# Designing a nanobody against a Dyadobacter ester cyclase

Target, an ester cyclase from Dyadobacter (possibly a single domain): MNNMAMLKAHHAESQSNPDVDLVVKYLDRVWNQKRFAELSVYLDDDYIDHSMPHVSVRNKDGLLLYLHELTRTVSHTTEIVGLTTLGELVICHIRISVSAVCMTDEVSGRAEVFYGYRTFRMCNGKIAEHWEII

Starting nanobody, numbered sequentially like the target: QVKLQQSGGGLVQPGGSLRLSCAASESLLNFKTAGWYRQAPGNQRELVATIEYMGFTFYADSVKGRFTISRDNAKNTVYLQMNNLEPGDTAVYYCNLRQNKGIGKSDEYWGQGTQVTVSS

Predicted complex (target, then binder):
Amino acid sequence: MNNMAMLKAHHAESQSNPDVDLVVKYLDRVWNQKRFAELSVYLDDDYIDHSMPHVSVRNKDGLLLYLHELTRTVSHTTEIVGLTTLGELVICHIRISVSAVCMTDEVSGRAEVFYGYRTFRMCNGKIAEHWEII
Amino acid sequence: QVKLQQSGGGLVQPGGSLRLSCAASESLLNFKTAGWYRQAPGNQRELVATIEYMGFTFYADSVKGRFTISRDNAKNTVYLQMNNLEPGDTAVYYCNLRQNKGIGKSDEYWGQGTQVTVSS
Repeated sequence: MNNMAMLKAHHAESQSNPDVDLVVKYLDRVWNQKRFAELSVYLDDDYIDHSMPHVSVRNKDGLLLYLHELTRTVSHTTEIVGLTTLGELVICHIRISVSAVCMTDEVSGRAEVFYGYRTFRMCNGKIAEHWEII
Repeated sequence: QVKLQQSGGGLVQPGGSLRLSCAASESLLNFKTAGWYRQAPGNQRELVATIEYMGFTFYADSVKGRFTISRDNAKNTVYLQMNNLEPGDTAVYYCNLRQNKGIGKSDEYWGQGTQVTVSS
């Protein structure tokens, strides 16, 4: 799916639900573009990330550590291939491309592709919780 | 049914090293997380290390800097390199694969366990 088709699908859903717009921007600006200084624009102060491996990193600081480590070790891109809402949940069907980063910071080898879901619970215009199914 | 076959382990002196292996019967790319846990007699099973599908690693404080988790996706095998072993590392070590199936739902698969004993 090209960027224009993706943008048209996201725009139509965003006009009906501002929570959708925030999640779409979050995945693009923070995860894809690595704008980590913007994290608190999108995430609630009491954010809980159920996708993390241990309770000690299931918070905003843990996610930041995770994202920084990913940037150091892989090139990754998340594409939203479907999106729906259910109550206060924004449910993203995603395609993730991941490639190892070599010593020269160049992508090496073939990208691994994962399909799954990232589900976000919205609260007061910010992301409060996250679940991931891969 | 996913099968996990562990190998490695044994008796080693303090300061020594061991490498544990865990071979899966299907692709590691089917799983969100691979990990190693350990259980000493009289204790609860505890997390040692995990490696997540995108490569993020997490270590318990007690092993950080001494243990390294890694994987070989071509061989569907997860490894735990254990260096500078201490008597407190004595335990049965279990490998684990986890796949999330929904909110609050996950499948877990465990290896049979491998004894590691650190004593002089």

All structures and binding effects described here come from computation, not measurement.

## 1. E52W and Y53F

In terms of binding the target, E52W with Y53F is predicted to make the binder far inferior to the running best, here the starting design. In the binder's CDR2, E52 hydrogen-bonds to target Y66, while Y53 lies against target I96, F114 and I134 and hydrogen-bonds to target E132. The mutant adds bulk at 52, removes the hydroxyl at 53 and cannot be docked reliably. Either change could be responsible.

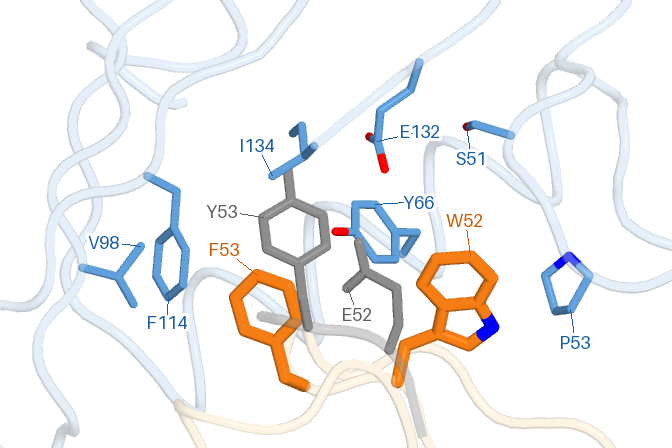
E52W and Y53F near target Y66, F114, E132 and I134, with old side chains gray, new ones orange and target residues blue. The close-ups each come from a single predicted structure, whose polar contacts are dashed; the text goes by what most predictions agree on, which may be fewer bonds.

## 2. F56L and F58E

Here is the call for F56L with F58E: predicted binding is down. In CDR2, F56 covers target P53, L65, Y66 and E69, and F58 rests on target P53, H54 and V57. Leucine keeps Y66 and E69 and reaches L70, while glutamate offers only a hydrogen bond to H54. Neither touches target P53, so lost nonpolar contact is a plausible cost.

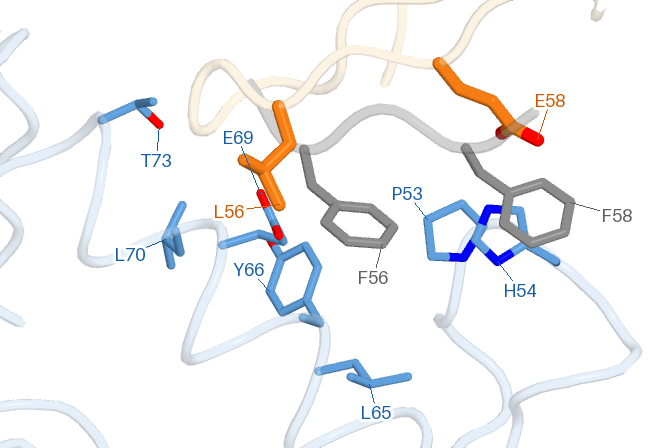
F56L and F58E with target P53, H54, L65, Y66, E69 and L70.

## 3. F56L

Mutant F56L is modelled with diminished target binding. Leucine holds target Y66 and E69 but gives up P53 and L65, and binder T50 and F58 also slip off target P53. This change suffices for a loss without F58E, perhaps because a branched chain covers the target helix less well than a broad ring.

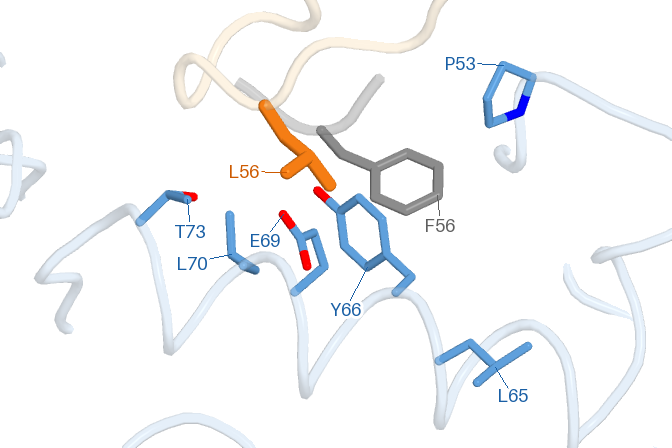
F56L with target P53, L65, Y66 and E69.

## 4. Y53N

All told, the Y53N variant is expected to bind the target much more weakly. Where tyrosine spans target I96, F114, E132 and I134, the short asparagine only grazes I134. The binder shifts, and its CDR1 residues L29 and K32 lose contacts too, suggesting that the tyrosine positions more than its own loop.

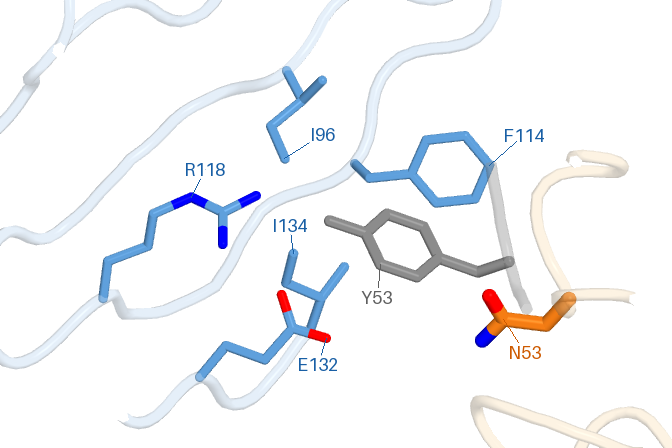
Y53N with target I96, F114, E132 and I134.

## 5. Y53Q

Here Y53Q is examined. Predicted binding to the target is greatly diminished by it. Glutamine is longer than asparagine and can donate a hydrogen bond, yet no dependable complex emerges. A flexible amide seems a poor substitute for a ring against target I96 and F114.

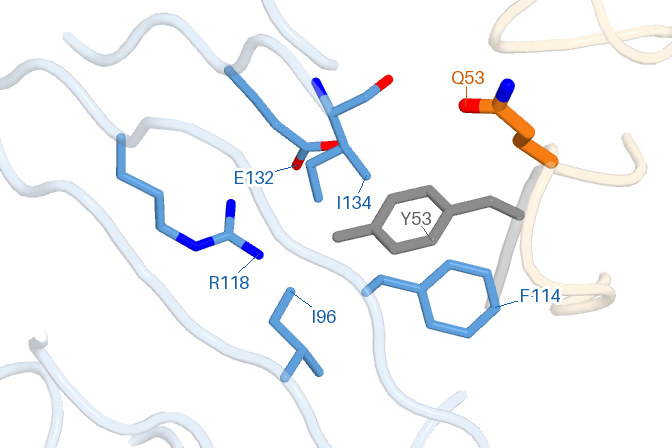
Y53Q with target I96, F114, E132 and I134.

## 6. Y53M

Y53M is likely a major setback for predicted binding. Methionine is nonpolar but has neither a ring nor a hydroxyl for target E132, and its binding mode is again uncertain. With both amides also faring poorly, the site appears to need tyrosine's combination of flat surface and polar tip.

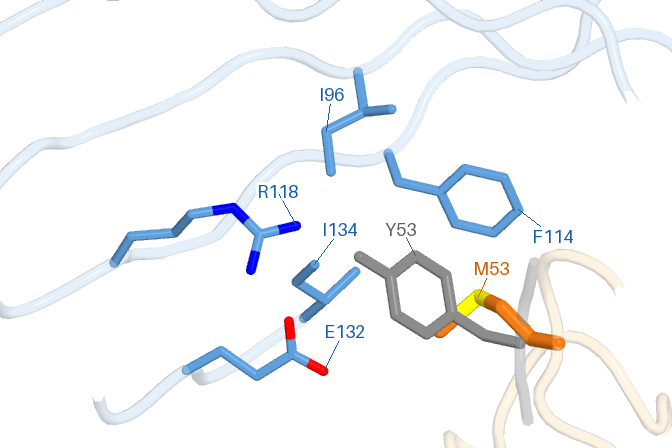
Y53M beside target I96, F114, R118 and E132.

## 7. M54F

For target binding, M54F is predicted to leave the binder far inferior to the running best. In CDR2, M54 touches target L70 and V98. Phenylalanine keeps both and adds I96, but binder Y53 loses its own I96 contact and its hydrogen bond to target E132. The rigid ring may crowd a more valuable neighbor.

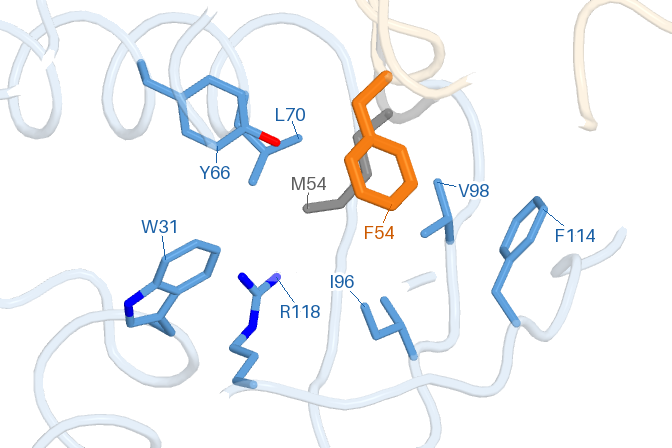
M54F with target L70, I96, V98 and F114.

## 8. F56G

The computed call for F56G is that binding is down. Without a side chain, binder position 56 merely brushes target Y66 and L70. As with leucine, reduced coverage of the helix is the likely reason, and the starting design remains the running best.

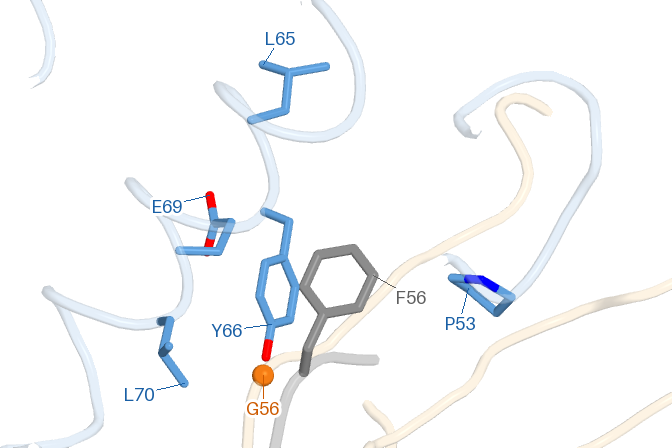
F56G with target P53, L65, Y66, E69 and L70.

## 9. L29N

Mutant L29N shows enhanced target binding in the prediction. In CDR1, L29 lies against target E112 and F114. Asparagine keeps the F114 contact and hydrogen-bonds to E112, presumably giving that carboxylate a better partner than a hydrocarbon. L29N is carried forward.

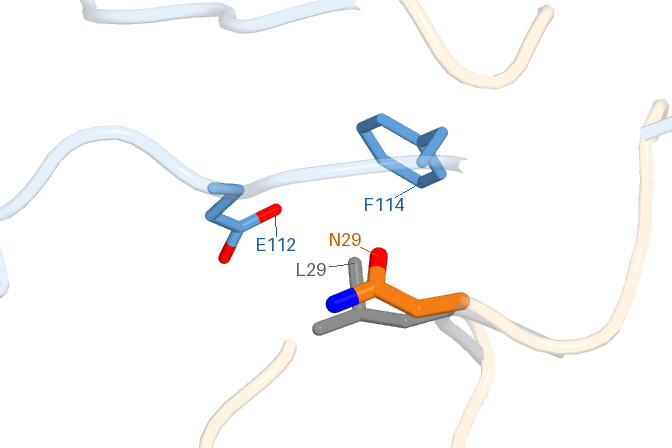
L29N with target E112 and F114.

## 10. K32S and N100K

All told, the variant with K32S and N100K is predicted to bind much more weakly. Binder K32 forms a salt bridge with target E132 and a hydrogen bond to the backbone of target S51, while N100 in CDR3 bonds to the E132 backbone. Serine hardly reaches target I134, and the new lysine simply leans on I133. Both links to E132 vanish together, so their shares of the loss are unknown.

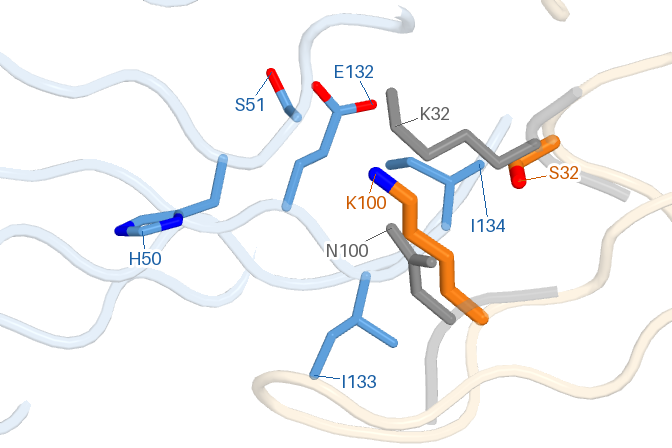
K32S and N100K with target S51, E132, I133 and I134.

## 11. F58W

Here F58W is examined, and modelled binding to the target is enhanced by it. Tryptophan preserves the contacts with target P53, H54 and V57 and adds a hydrogen bond to target S56. Its indole, an aromatic surface with an NH donor, seems well suited to this partly polar loop. F58W joins L29N in the running best.

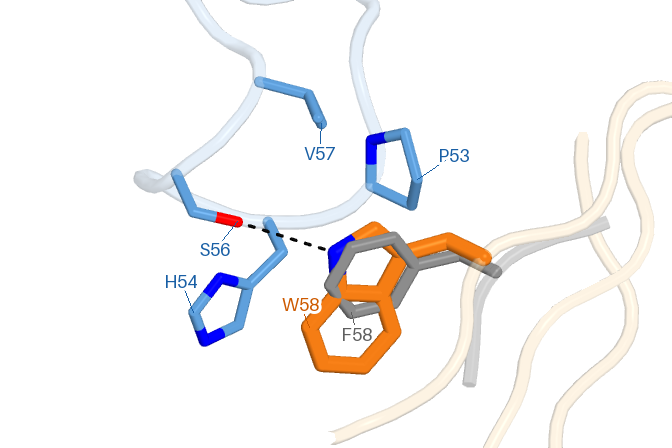
F58W with target P53, H54, S56 and V57.

## 12. M54V and W58F

M54V with W58F is likely a setback for computed binding. Valine retains target Y66 and L70 but falls short of V98, phenylalanine forfeits the bond to target S56, and binder E52 leaves target Y66. Because W58F undoes the previous gain, the loss cannot be assigned to valine.

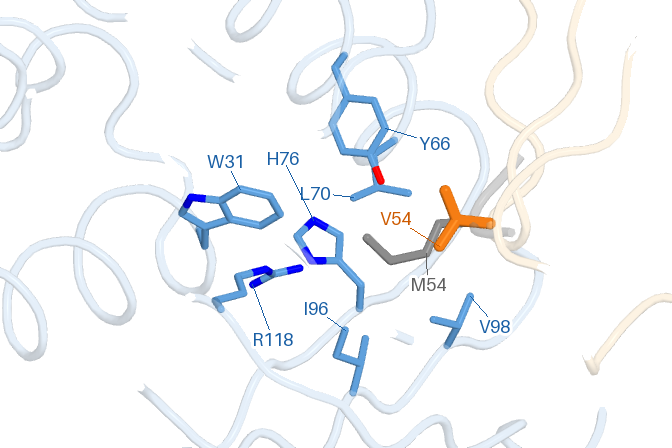
M54V with target Y66, L70, I96 and V98.

## 13. T50D and G55R

In terms of predicted binding, T50D with G55R makes the binder far inferior to the running best. In CDR2, T50 touches target P53, and G55 has almost no contact. Aspartate hydrogen-bonds to target H54, and arginine reaches target V74 and forms a salt bridge with E112. Binder N29, however, loses its bond to E112. Arginine may displace a useful partner, though neither change is tested alone.

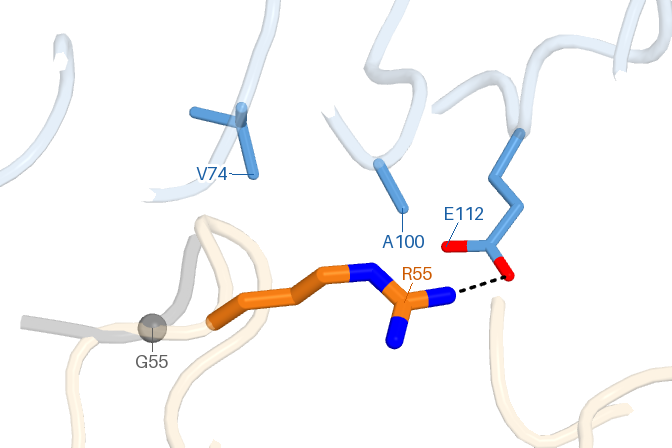
G55R with target V74, A100 and E112.

## 14. K32H and E52D

Here is the call for K32H with E52D: predicted binding is up. Histidine replaces lysine's salt bridge to target E132 with a hydrogen bond, and exchanges contact with target S51 for I134. Aspartate keeps the bond to target Y66 but, being shorter, no longer brings a negative charge close to E132, which may relieve repulsion.

Binder Y53 also gains a bond to target R118, and M54 reaches target H76 and I96, although the same gains accompany the loss with F56L. Neither change can take sole credit, and both are carried forward.

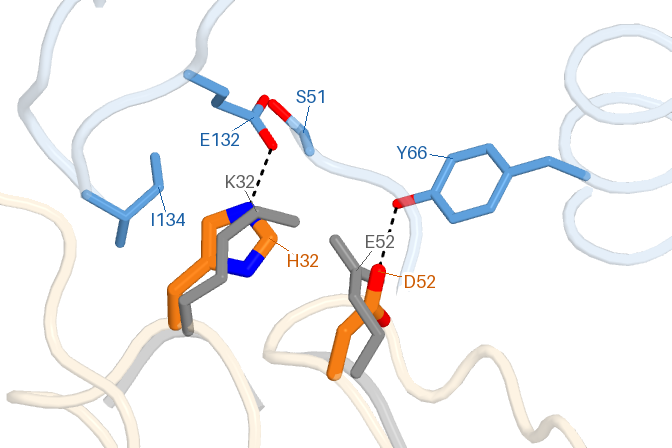
K32H and E52D with target S51, Y66, E132 and I134.

## 15. G102N

Mutant G102N is computed to have target binding roughly preserved. Glycine and asparagine alike only skim target I133 from CDR3, so the amide apparently finds no partner. The change is not kept.

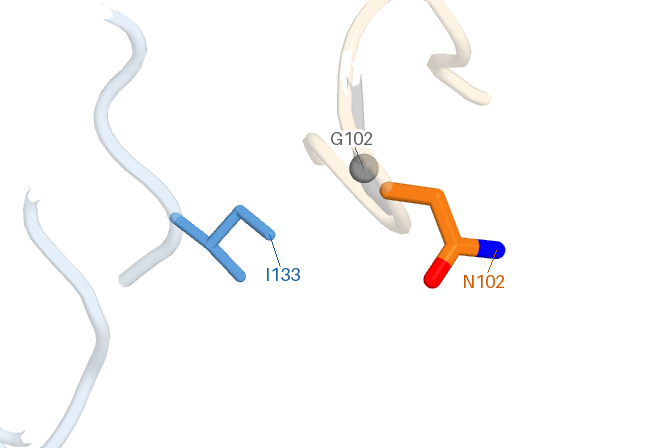
G102N with target I133.

## 16. K101L

All told, the K101L variant is expected to bind the target about as well as the running best. This CDR3 position makes only marginal contact with target I133 before and after, which probably explains why removing the charge matters little. The change is not kept.

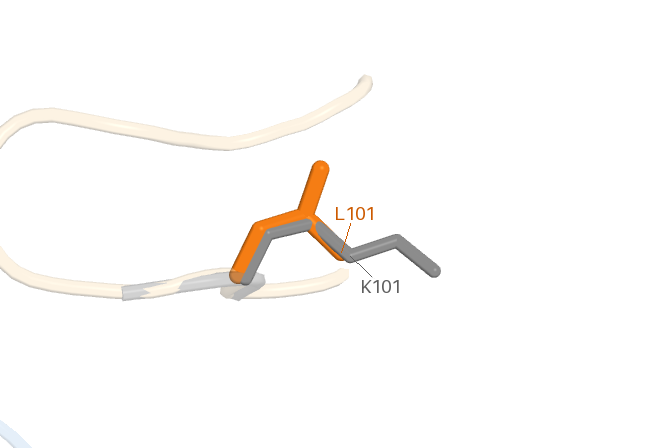
K101L, with no target residue near enough to be drawn.

## What the target wants from a binder

The best design overall carries L29N, K32H, E52D and F58W. It is predicted to bind far better than the starting design, with a confidently modelled interface.

Final sequence: QVKLQQSGGGLVQPGGSLRLSCAASESLNNFHTAGWYRQAPGNQRELVATIDYMGFTWYADSVKGRFTISRDNAKNTVYLQMNNLEPGDTAVYYCNLRQNKGIGKSDEYWGQGTQVTVSS

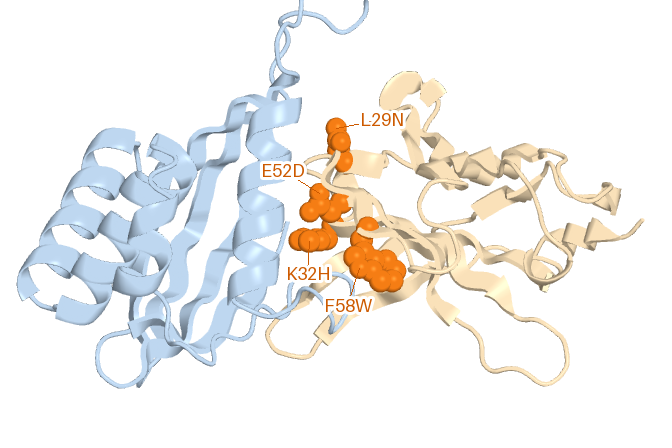
The final complex, with the target pale blue, the binder pale orange and side chains that differ from the start as orange spheres.

The predictions favor an interface centered on CDR2. Binder position 53 wants tyrosine, lying against target I96, F114 and I134 and hydrogen-bonding to R118 and E132. Beside it, flexible methionine at 54 suits the pocket lined by target L70, I96 and V98. Phenylalanine at 56 covers target Y66 and E69, and tryptophan at 58 combines packing on the target's P53 loop with a bond to S56.

Around this core, the predictions favor hydrogen-bonding side chains: asparagine at 29 for target E112, and histidine at 32 together with aspartate at 52 for target E132 and Y66. Binder N100 is worth retaining for its bond to the E132 backbone, though it is never changed alone. Positions 101 and 102 appear to contribute little.

The predictions argue against replacing binder Y53, shrinking F56, putting phenylalanine at 54, or stripping the links to target E132 from 32 and 100 together. They also discourage added contacts that come at the expense of established ones, as with the T50D and G55R pair.